Antibody variants against a histone acetyltransferase

An aspartate on a helix sat at the heart of this site, with basic side chains nearby and a hydrophobic patch alongside. It belonged to a histone acetyltransferase, the target of an antibody Fv. Every structure and binding change described here was computed, and none was measured.

The target sequence: MVKWGLDDDSNSQGGEASKSPQESQRLGIQYLVYACQCRNAKCSRPSCQDVKTVVRHTKACKRKTNGGCPVCKPLIDLIGCYHAKHCQENKCPVPFCLKIKHKLRQLQHLRQLQHRLQLLRQQQAQMMRRRRRRRRMMMASIPPPG

The starting antibody: VH: QVQLQESGPGLVKPSETLSLTCTVSGFSINDYVWHWVRQAPGKGLEWLGVIIPGGLTMYNTPFTSRLTISVDTSKNQFSLKLSSVTAADTAVYYCARGPGNEIAHWGQGTLVTVSS VL: EIVLTQSPDFQSVTPKEKVTITCRASQSIEEYLHWYQQKPDQSPKLLIKHATELESGIPSRFSGSGSGTDFTLTINSLEAEDAATYYCQQSDDLPYTFGQGTKLEIK

In silico complex, binder last:
């Protein structure tokens, strides 16, 4: 398993900038975005070449769709949790970002459909209770035998 | 001139956690990429992992469950923790800096022996 | 994982000779290959970066060539202080990997 170095213990008490998981993840995404946009293969900015290696890996990796890749899986999780939810770029160069955004919208749509189905079931149950009550009232109004 | 100095216990018992610190002098740790590399006695170099600005880490496959690399910016240090060690983890451990993909600056190395 | 195979594992050489060491990658790594020198009881020292670029401060008798899968480190006129173990390292894909090393000794 490859970790991005962003601590997955989001419940660590914070403090300084290096101690806040949220701030570290934002910085990590910032370096990722920079590397995705940088066209200099020998860029002298620290980390840029290493992050480009990660990006290059995602483009060539054959395992990524099956979830077996120890580089791609943590990257998908990082981007999904800390970038794609808030990214408004239609042509975002960050790996997996567009695919994750599409998946997140599909999940939101499914949740909305499930909520509507639950409301319809509640309405049907209320109608069935009203229908039963009306039948009971109608049955109670039948004249006694005689 | 960049200087990297490894520190930590030279002897660790099996099943315990190997813990090393690299102290960096001459520049800010936030501006560079930091590697750990090890070399078992008489053997070749083995890349363990790297930490980049923002706290992103990438680990070699055999170590993903046991290895943690972290940074302490207030002390200008980065560290390695390797859990559940065995005799196979006996090695000289190097901390190193790379301005890019190449690893240009190395500490002097520290031998860690895993023994009862 | 990209495997780097160096040849030879060991070579005994005479000063002033031309020495070549090869590194073969299990898949194309373009020019993302780096060479290191390690003398006994010392840390590795970067010699060549990106297959062909001589690191600052390294003598001009060292040179690197190749791309793709086949790479060569050349020492054009061997000096006594060049007795060391030499490693190639790739940075094309994670995990980064080293070759097994080539030990040079002086006859």
């Amino acid at each position: 398993m490859v970790k991005w170095g962003l601590d997955d213990d989001s419940n660590s008490q914070g403090g300084e900038a290096s101690k806040s998981p949220q701030e570290s993840q934002r910085l990590g995404i910032q370096y990722l975005v920079y590397a995705c946009q940088c066209r200099n293969a020998k860029c002298s900015r620290p980390s840029c070449q290493d992050v480009k290696t990660v990006v290059r890996h995602t483009k060539a990796c054959k395992r990524k769709t099956n979830g077996g890749c120890p580089v791609c899986k943590p990257l998908i999780d990082l981007i999904g949790c800390y970038h794609a939810k808030h990214c408004q770029e239609n042509k975002c160069p960050v790996p997996f970002c567009l695919k994750i955004k599409h998946k997140l919208r599909q999940l939101q749509h499914l949740r909305q459909l499930q909520h509507r189905l639950q409301l319809l079931r509640q309405q049907q149950a209320q109608m069935m209770r009203r229908r039963r009550r009306r039948r009971r009232m109608m049955m109670a109004s039948i004249p006694p035998p005689g | 001139q960049v200087q990297l100095q490894e520190s930590g216990p030279g002897l660790v018992k099996p099943s315990e956690t190997l813990s090393l610190t690299c102290t960096v002098s001459g520049f800010s740790i936030n501006d560079y990429v930091w590697h750990w590399v090890r070399q078992a006695p008489g053997k070749g170099l083995e890349w363990l992992g790297v930490i980049i600005p923002g706290g992103l880490t990438m680990y070699n496959t055999p170590f993903t469950s046991r290895l943690t690399i972290s940074v302490d910016t207030s002390k200008n240090q980065f560290s390695l923790k390797l859990s559940s060690v065995t005799a196979a983890d006996t090695a000289v451990y190097y901390c190193a800096r790379g301005p890019g993909n190449e690893i240009a600056h190395w500490g002097q190395g520290t031998l860690v022996t895993v023994s009862s | 994982e990209i495997v780097l195979t160096q040849s030879p594992d060991f070579q005994s050489v005479t000063p002033k000779e031309k020495v070549t060491i090869t590194c073969r990658a299990s898949q194309s790594i373009e020019e993302y290959l780096h060479w290191y020198q390690q003398k006994p009881d010392q840390s590795p020292k970067l010699l060549i970066k990106h297959a062909t670029e001589l690191e600052s401060g390294i003598p001009s008798r060292f040179s690197g060539s190749g791309s793709g899968t086949d790479f060569t480190l050349t020492i054009n006129s061997l000096e006594a202080e060049d007795a060391a173990t030499y490693y190639c390292q790739q940075s094309d894909d994670l995990p980064y990997t080293f070759g097994q090393g080539t030990k040079l000794e002086i006859k």

HC and LC mark the antibody's heavy and light chains, numbered sequentially along each, and residues without a chain label are the target's. At the start, the central aspartate, Asp50, lay against HC Val33 and accepted hydrogen bonds from HC Asn101 and LC Tyr96.

The first variant was HC p.Ile52Val + HC p.Gly55Tyr + LC p.Asp93Asn + LC p.Tyr96Trp. In CDR-H2, the isoleucine had grazed Val51 and the glycine Gly5, while in CDR-L3 the aspartate and tyrosine had hydrogen-bonded to His57 and Asp50. The set was predicted to diminish binding. It gave no reliable structure, leaving the cause open.

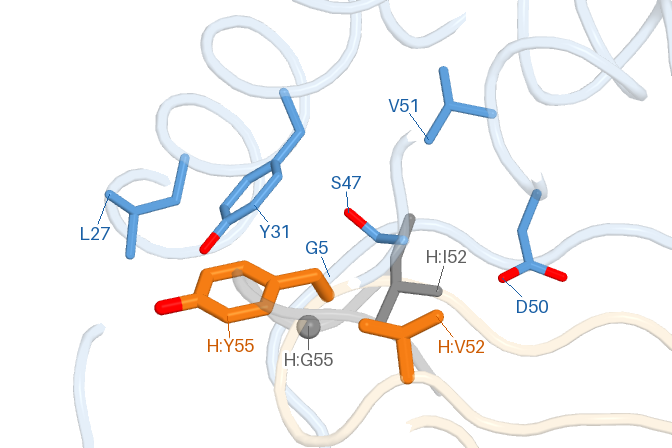
HC p.Gly55Tyr + HC p.Ile52Val, with old side chains gray, new ones orange, and target residues including Gly5, Asp50 and Val51 blue. Throughout, dashed lines are the polar contacts of just the one model drawn; some don't hold up in repeat predictions, and the text doesn't count them.

HC p.Asp31Arg replaced a CDR-H1 aspartate that only brushed Pro46. This substitution was predicted to boost binding and entered the working design. The arginine's backbone hydrogen-bonded to Ser47, and the pose shifted, bringing HC Leu56 against Leu75. The benefit may have come from this reseating as much as from the new charge.

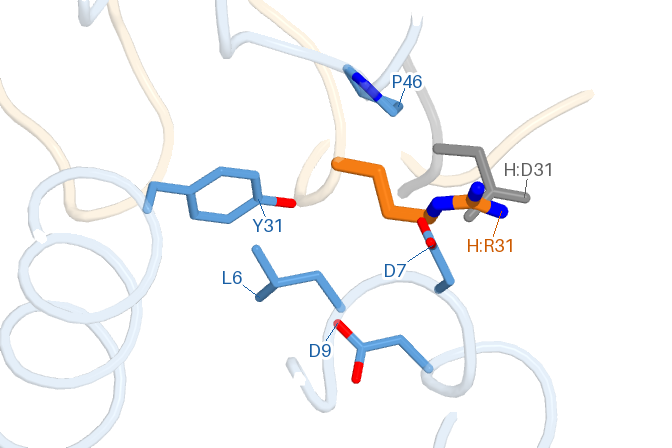
HC p.Asp31Arg beside target Asp7, Asp9 and Pro46.

Next came HC p.Gly54Asp + HC p.Tyr59Arg + LC p.Tyr32Met + LC p.Asp93Phe. The two CDR-H2 residues had skimmed the Ser24 helix and Pro70, the LC tyrosine had rested on Arg56, and the aspartate had bonded to His57. Predicted binding diminished sharply, and the antibody could not be placed confidently. Crowding at the glycine or loss of the LC contacts could have been responsible.

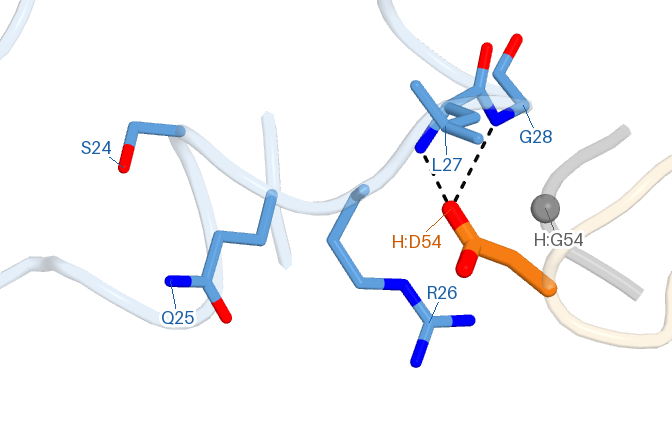
HC p.Gly54Asp near target Ser24, Gln25 and Gly28.

HC p.Val33Ser + HC p.Gly100His changed a CDR-H1 valine lying against Ser47 and Asp50 and a CDR-H3 glycine grazing Gln49 and Asp50. Modelled binding hardly moved, and the pair was not kept. The serine hydrogen-bonded to Ser47 and Asp50, and the histidine reached Ser44, but HC Asn101 lost its bonds to Gln49 and Asp50. Gains and losses perhaps cancelled.

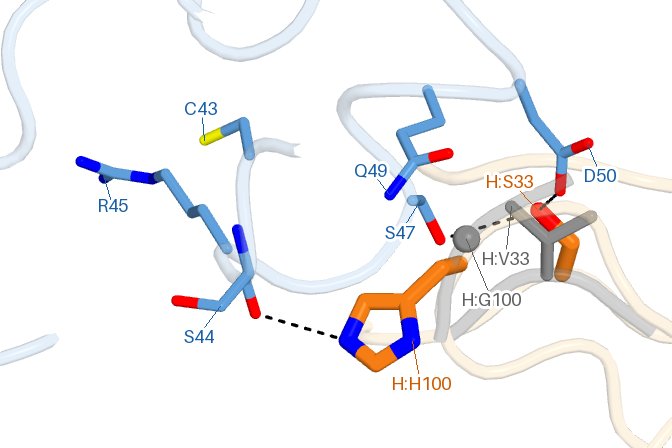
HC p.Gly100His + HC p.Val33Ser with target Ser44, Ser47, Gln49 and Asp50.

HC p.Val33His + HC p.Gly54His + HC p.Leu56Asn + HC p.Gly100Leu altered those same two positions, the glycine by Ser24, and a CDR-H2 leucine resting on Pro74 and Leu75. This was predicted to diminish binding greatly. No dependable pose emerged, though three larger side chains may have been too much for a close fit.

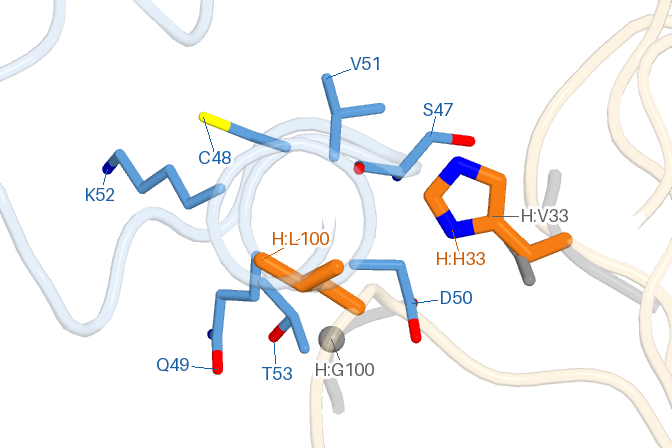
HC p.Gly100Leu + HC p.Val33His, overlaid on the earlier pose, with target Ser47, Gln49 and Asp50.

HC p.Leu56Gly + HC p.Thr57Phe replaced that leucine and its neighbour, which lightly touched Pro70 and Pro74. Computed binding diminished. The glycine made no lasting contact, the phenylalanine touched no more than the threonine had, and HC Asn101 lost hydrogen bonds. Uncovering the hydrophobic patch was a plausible cost.

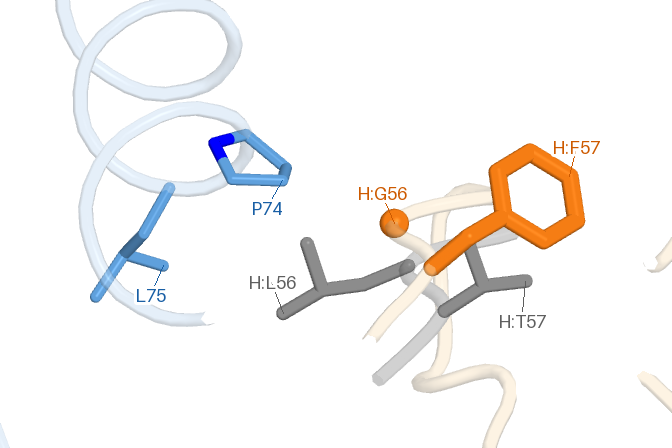
HC p.Leu56Gly + HC p.Thr57Phe by target Pro74 and Leu75.

In HC p.Gly55Glu + HC p.Gly100Tyr + LC p.Glu53Asp + LC p.Tyr96Glu, the glycines had lain near Ser24 and Asp50, the CDR-L2 glutamate had paired with Lys42, and the tyrosine had bonded to Asp50. The prediction was for much diminished binding, without a trustworthy structure. One possible reason was repulsion between the new LC glutamate and Asp50.

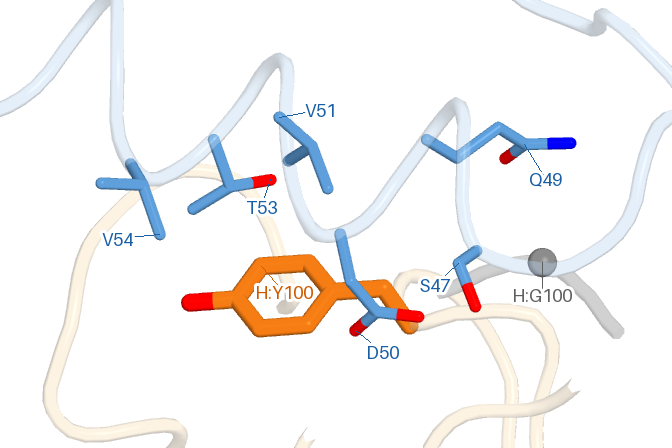
HC p.Gly100Tyr, overlaid on the earlier pose, with target Gln49, Asp50 and Thr53.

HC p.Gly100Lys changed only the glycine beside Gln49 and Asp50. It was predicted to diminish binding. The lysine lay against Gln49, but the pose moved, HC Leu56 traded Pro74 for Trp4, and HC Asn101 lost a bond to Gln49. Accommodating the long side chain apparently disturbed contacts elsewhere.

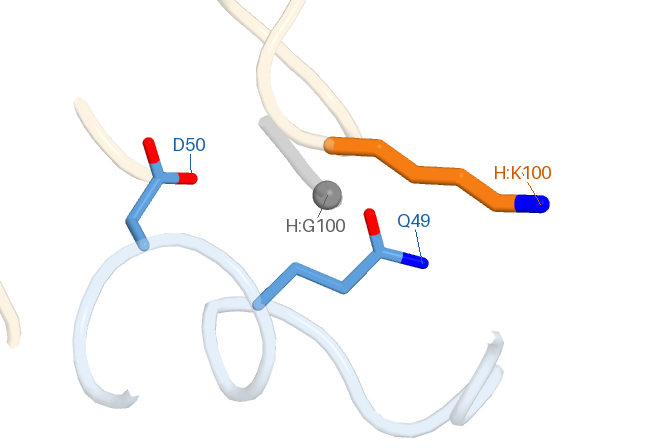
HC p.Gly100Lys beside target Gln49 and Asp50.

HC p.Gly98Ser added a hydroxyl at a CDR-H3 position with no stable contact. Predicted binding held level, so the glycine stayed. The serine bonded to Asp50 and HC Arg31 to the Asp7 backbone, possibly offset by HC Asn101 losing its bonds to Gln49.

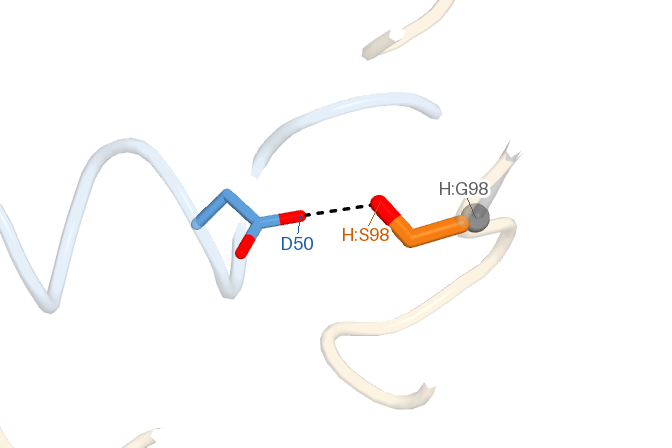
HC p.Gly98Ser with target Asp50.

Further along that loop, HC p.Glu102Gly removed a glutamate that just reached Gln49. The substitution boosted predicted binding and joined HC Arg31 in the working design. Contacts did not explain this, since the glycine held none steadily and HC Asn101 lost bonds to Gln49 and Asp50. Removing a negative charge from the loop facing Asp50 may have helped.

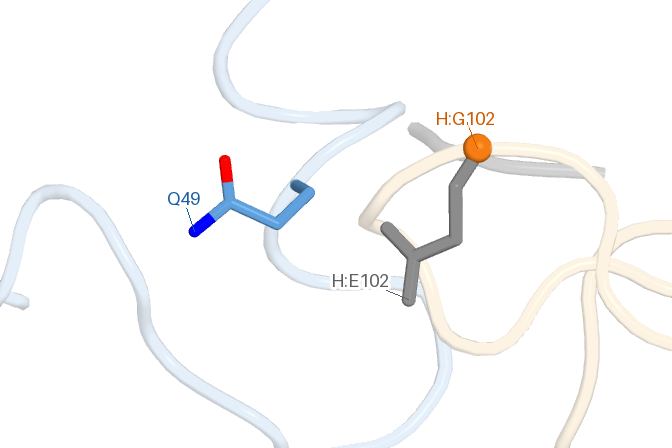
HC p.Glu102Gly near target Gln49.

HC p.Gly100Asn + LC p.Leu94Asp replaced the glycine by Asp50 and a CDR-L3 leucine seated on Val71. Binding was predicted to diminish steeply, and the pose was uncertain. Burying a carboxylate against valine would be costly, although the two substitutions were not separated.

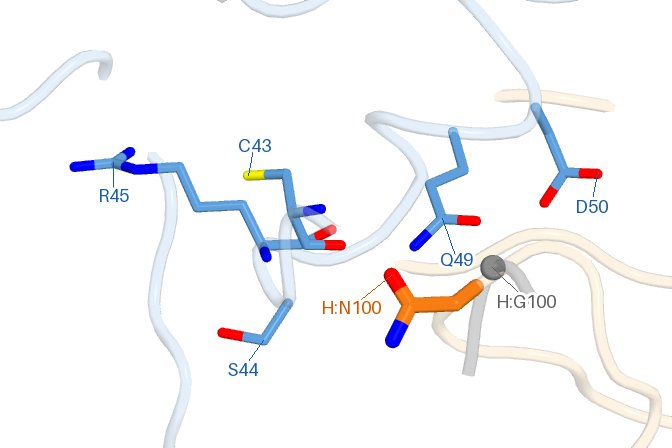
HC p.Gly100Asn with target Ser44, Gln49 and Asp50.

HC p.Ile52Phe + HC p.Gly100Lys paired the lysine near Gln49 with a change to the CDR-H2 isoleucine, which scarcely reached Val51 and Val54. Together they were predicted to boost binding, and both were carried forward. The ring packed against Asp50, Val51 and Val54, while LC Tyr96 lost its Asp50 bond. The lysine bonded to Thr53 but sat near the like charge of Arg56. Since lysine alone had been unfavourable, the ring probably supplied the gain, though the background had also changed.

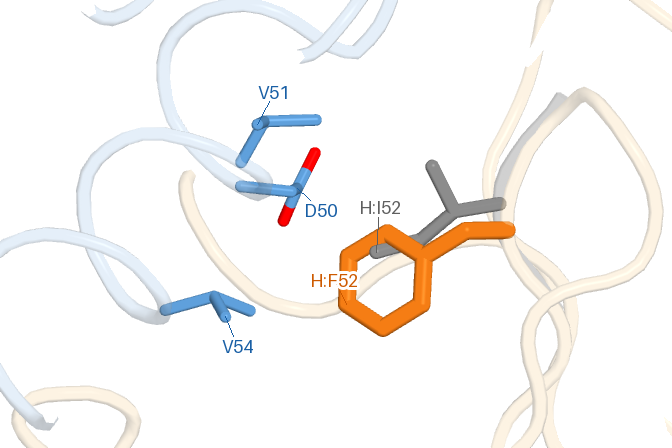
HC p.Ile52Phe with target Asp50, Val51 and Val54.

LC p.Glu31Asp shortened a CDR-L1 side chain that had no regular partner. Computed binding was essentially unchanged, and the variant was set aside. The aspartate did form a salt bridge with Lys42, but such pairs may barely repay the cost of shedding water.

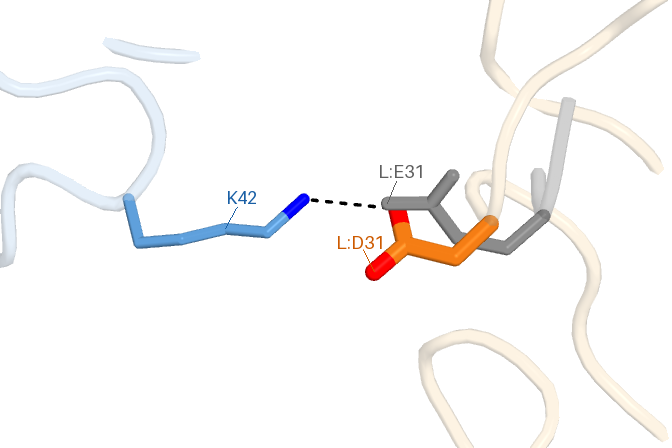
LC p.Glu31Asp beside target Lys42.

Then came HC p.Asn30Val + HC p.Arg31Lys + HC p.Lys100Tyr + LC p.Asp93Gln. The asparagine had brushed Leu27 and Tyr31, the arginine had met Pro46 and Ser47, and the lysine and aspartate had bonded to Thr53 and His57. This combination greatly diminished modelled binding. The CDR-H1 contacts persisted and the tyrosine lay on Gln49 and Asp50, but the glutamine lost His57. That loss, or bulk beside Asp50, was a likely contributor.

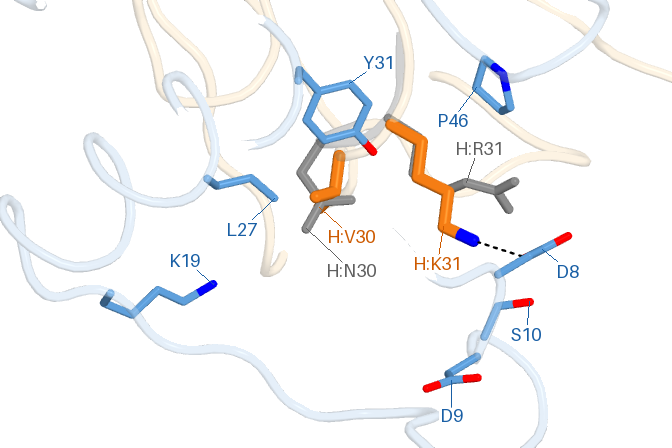
HC p.Arg31Lys + HC p.Asn30Val with target Leu27, Tyr31 and Pro46.

HC p.Phe52Tyr + HC p.Pro99Asp + HC p.Lys100Gly + LC p.Glu31Asp changed the ring on Val51 and Val54, a proline grazing Asp50, the lysine near Arg56, and the unpartnered glutamate. The set was predicted to boost binding and became the working design. The tyrosine preserved the ring's packing, HC Asp99 had no steady contact, and LC Asp31 paired with Lys42. HC Met58 gained Pro74, while LC Tyr32 and LC Ser91 gained hydrogen bonds to Arg56. Relieving repulsion at Arg56 may have mattered, but no single substitution could take the credit.

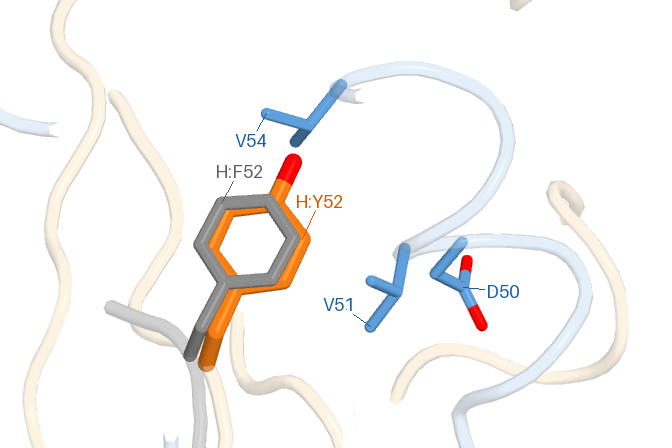
HC p.Phe52Tyr with target Asp50, Val51 and Val54.

That variant was the best overall, with predicted binding far above that of the start: VH: QVQLQESGPGLVKPSETLSLTCTVSGFSINRYVWHWVRQAPGKGLEWLGVIYPGGLTMYNTPFTSRLTISVDTSKNQFSLKLSSVTAADTAVYYCARGDGNGIAHWGQGTLVTVSS VL: EIVLTQSPDFQSVTPKEKVTITCRASQSIEDYLHWYQQKPDQSPKLLIKHATELESGIPSRFSGSGSGTDFTLTINSLEAEDAATYYCQQSDDLPYTFGQGTKLEIK

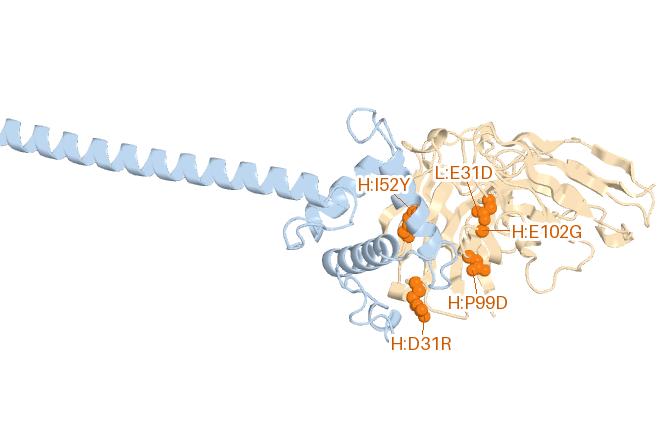
The final complex, with the target pale blue, the antibody pale orange, and side chains differing from the start as orange spheres.

What the predictions favoured was an aromatic ring at HC 52 over Asp50, Val51 and Val54, with hydrophobic side chains at HC 56, HC 58 and LC 94 covering Val71 and Pro74. They preferred arginine to aspartate at HC 31 and glycine to glutamate at HC 102. Polar residues carried the rest of the final interface, with HC Asn101 bonding to Gln49, Asp50 and Thr53, and aspartates at LC 92 and LC 93 meeting Arg56 and His57.

Glycine looked the safest choice at HC 100, and extra hydrogen bonds or a Lys42 salt bridge did little by themselves. The changes to avoid, on the weaker evidence of combined substitutions, were enlarging the CDR-H2 glycines, stripping the leucines from the hydrophobic patch, and replacing LC Asp93 or LC Tyr96.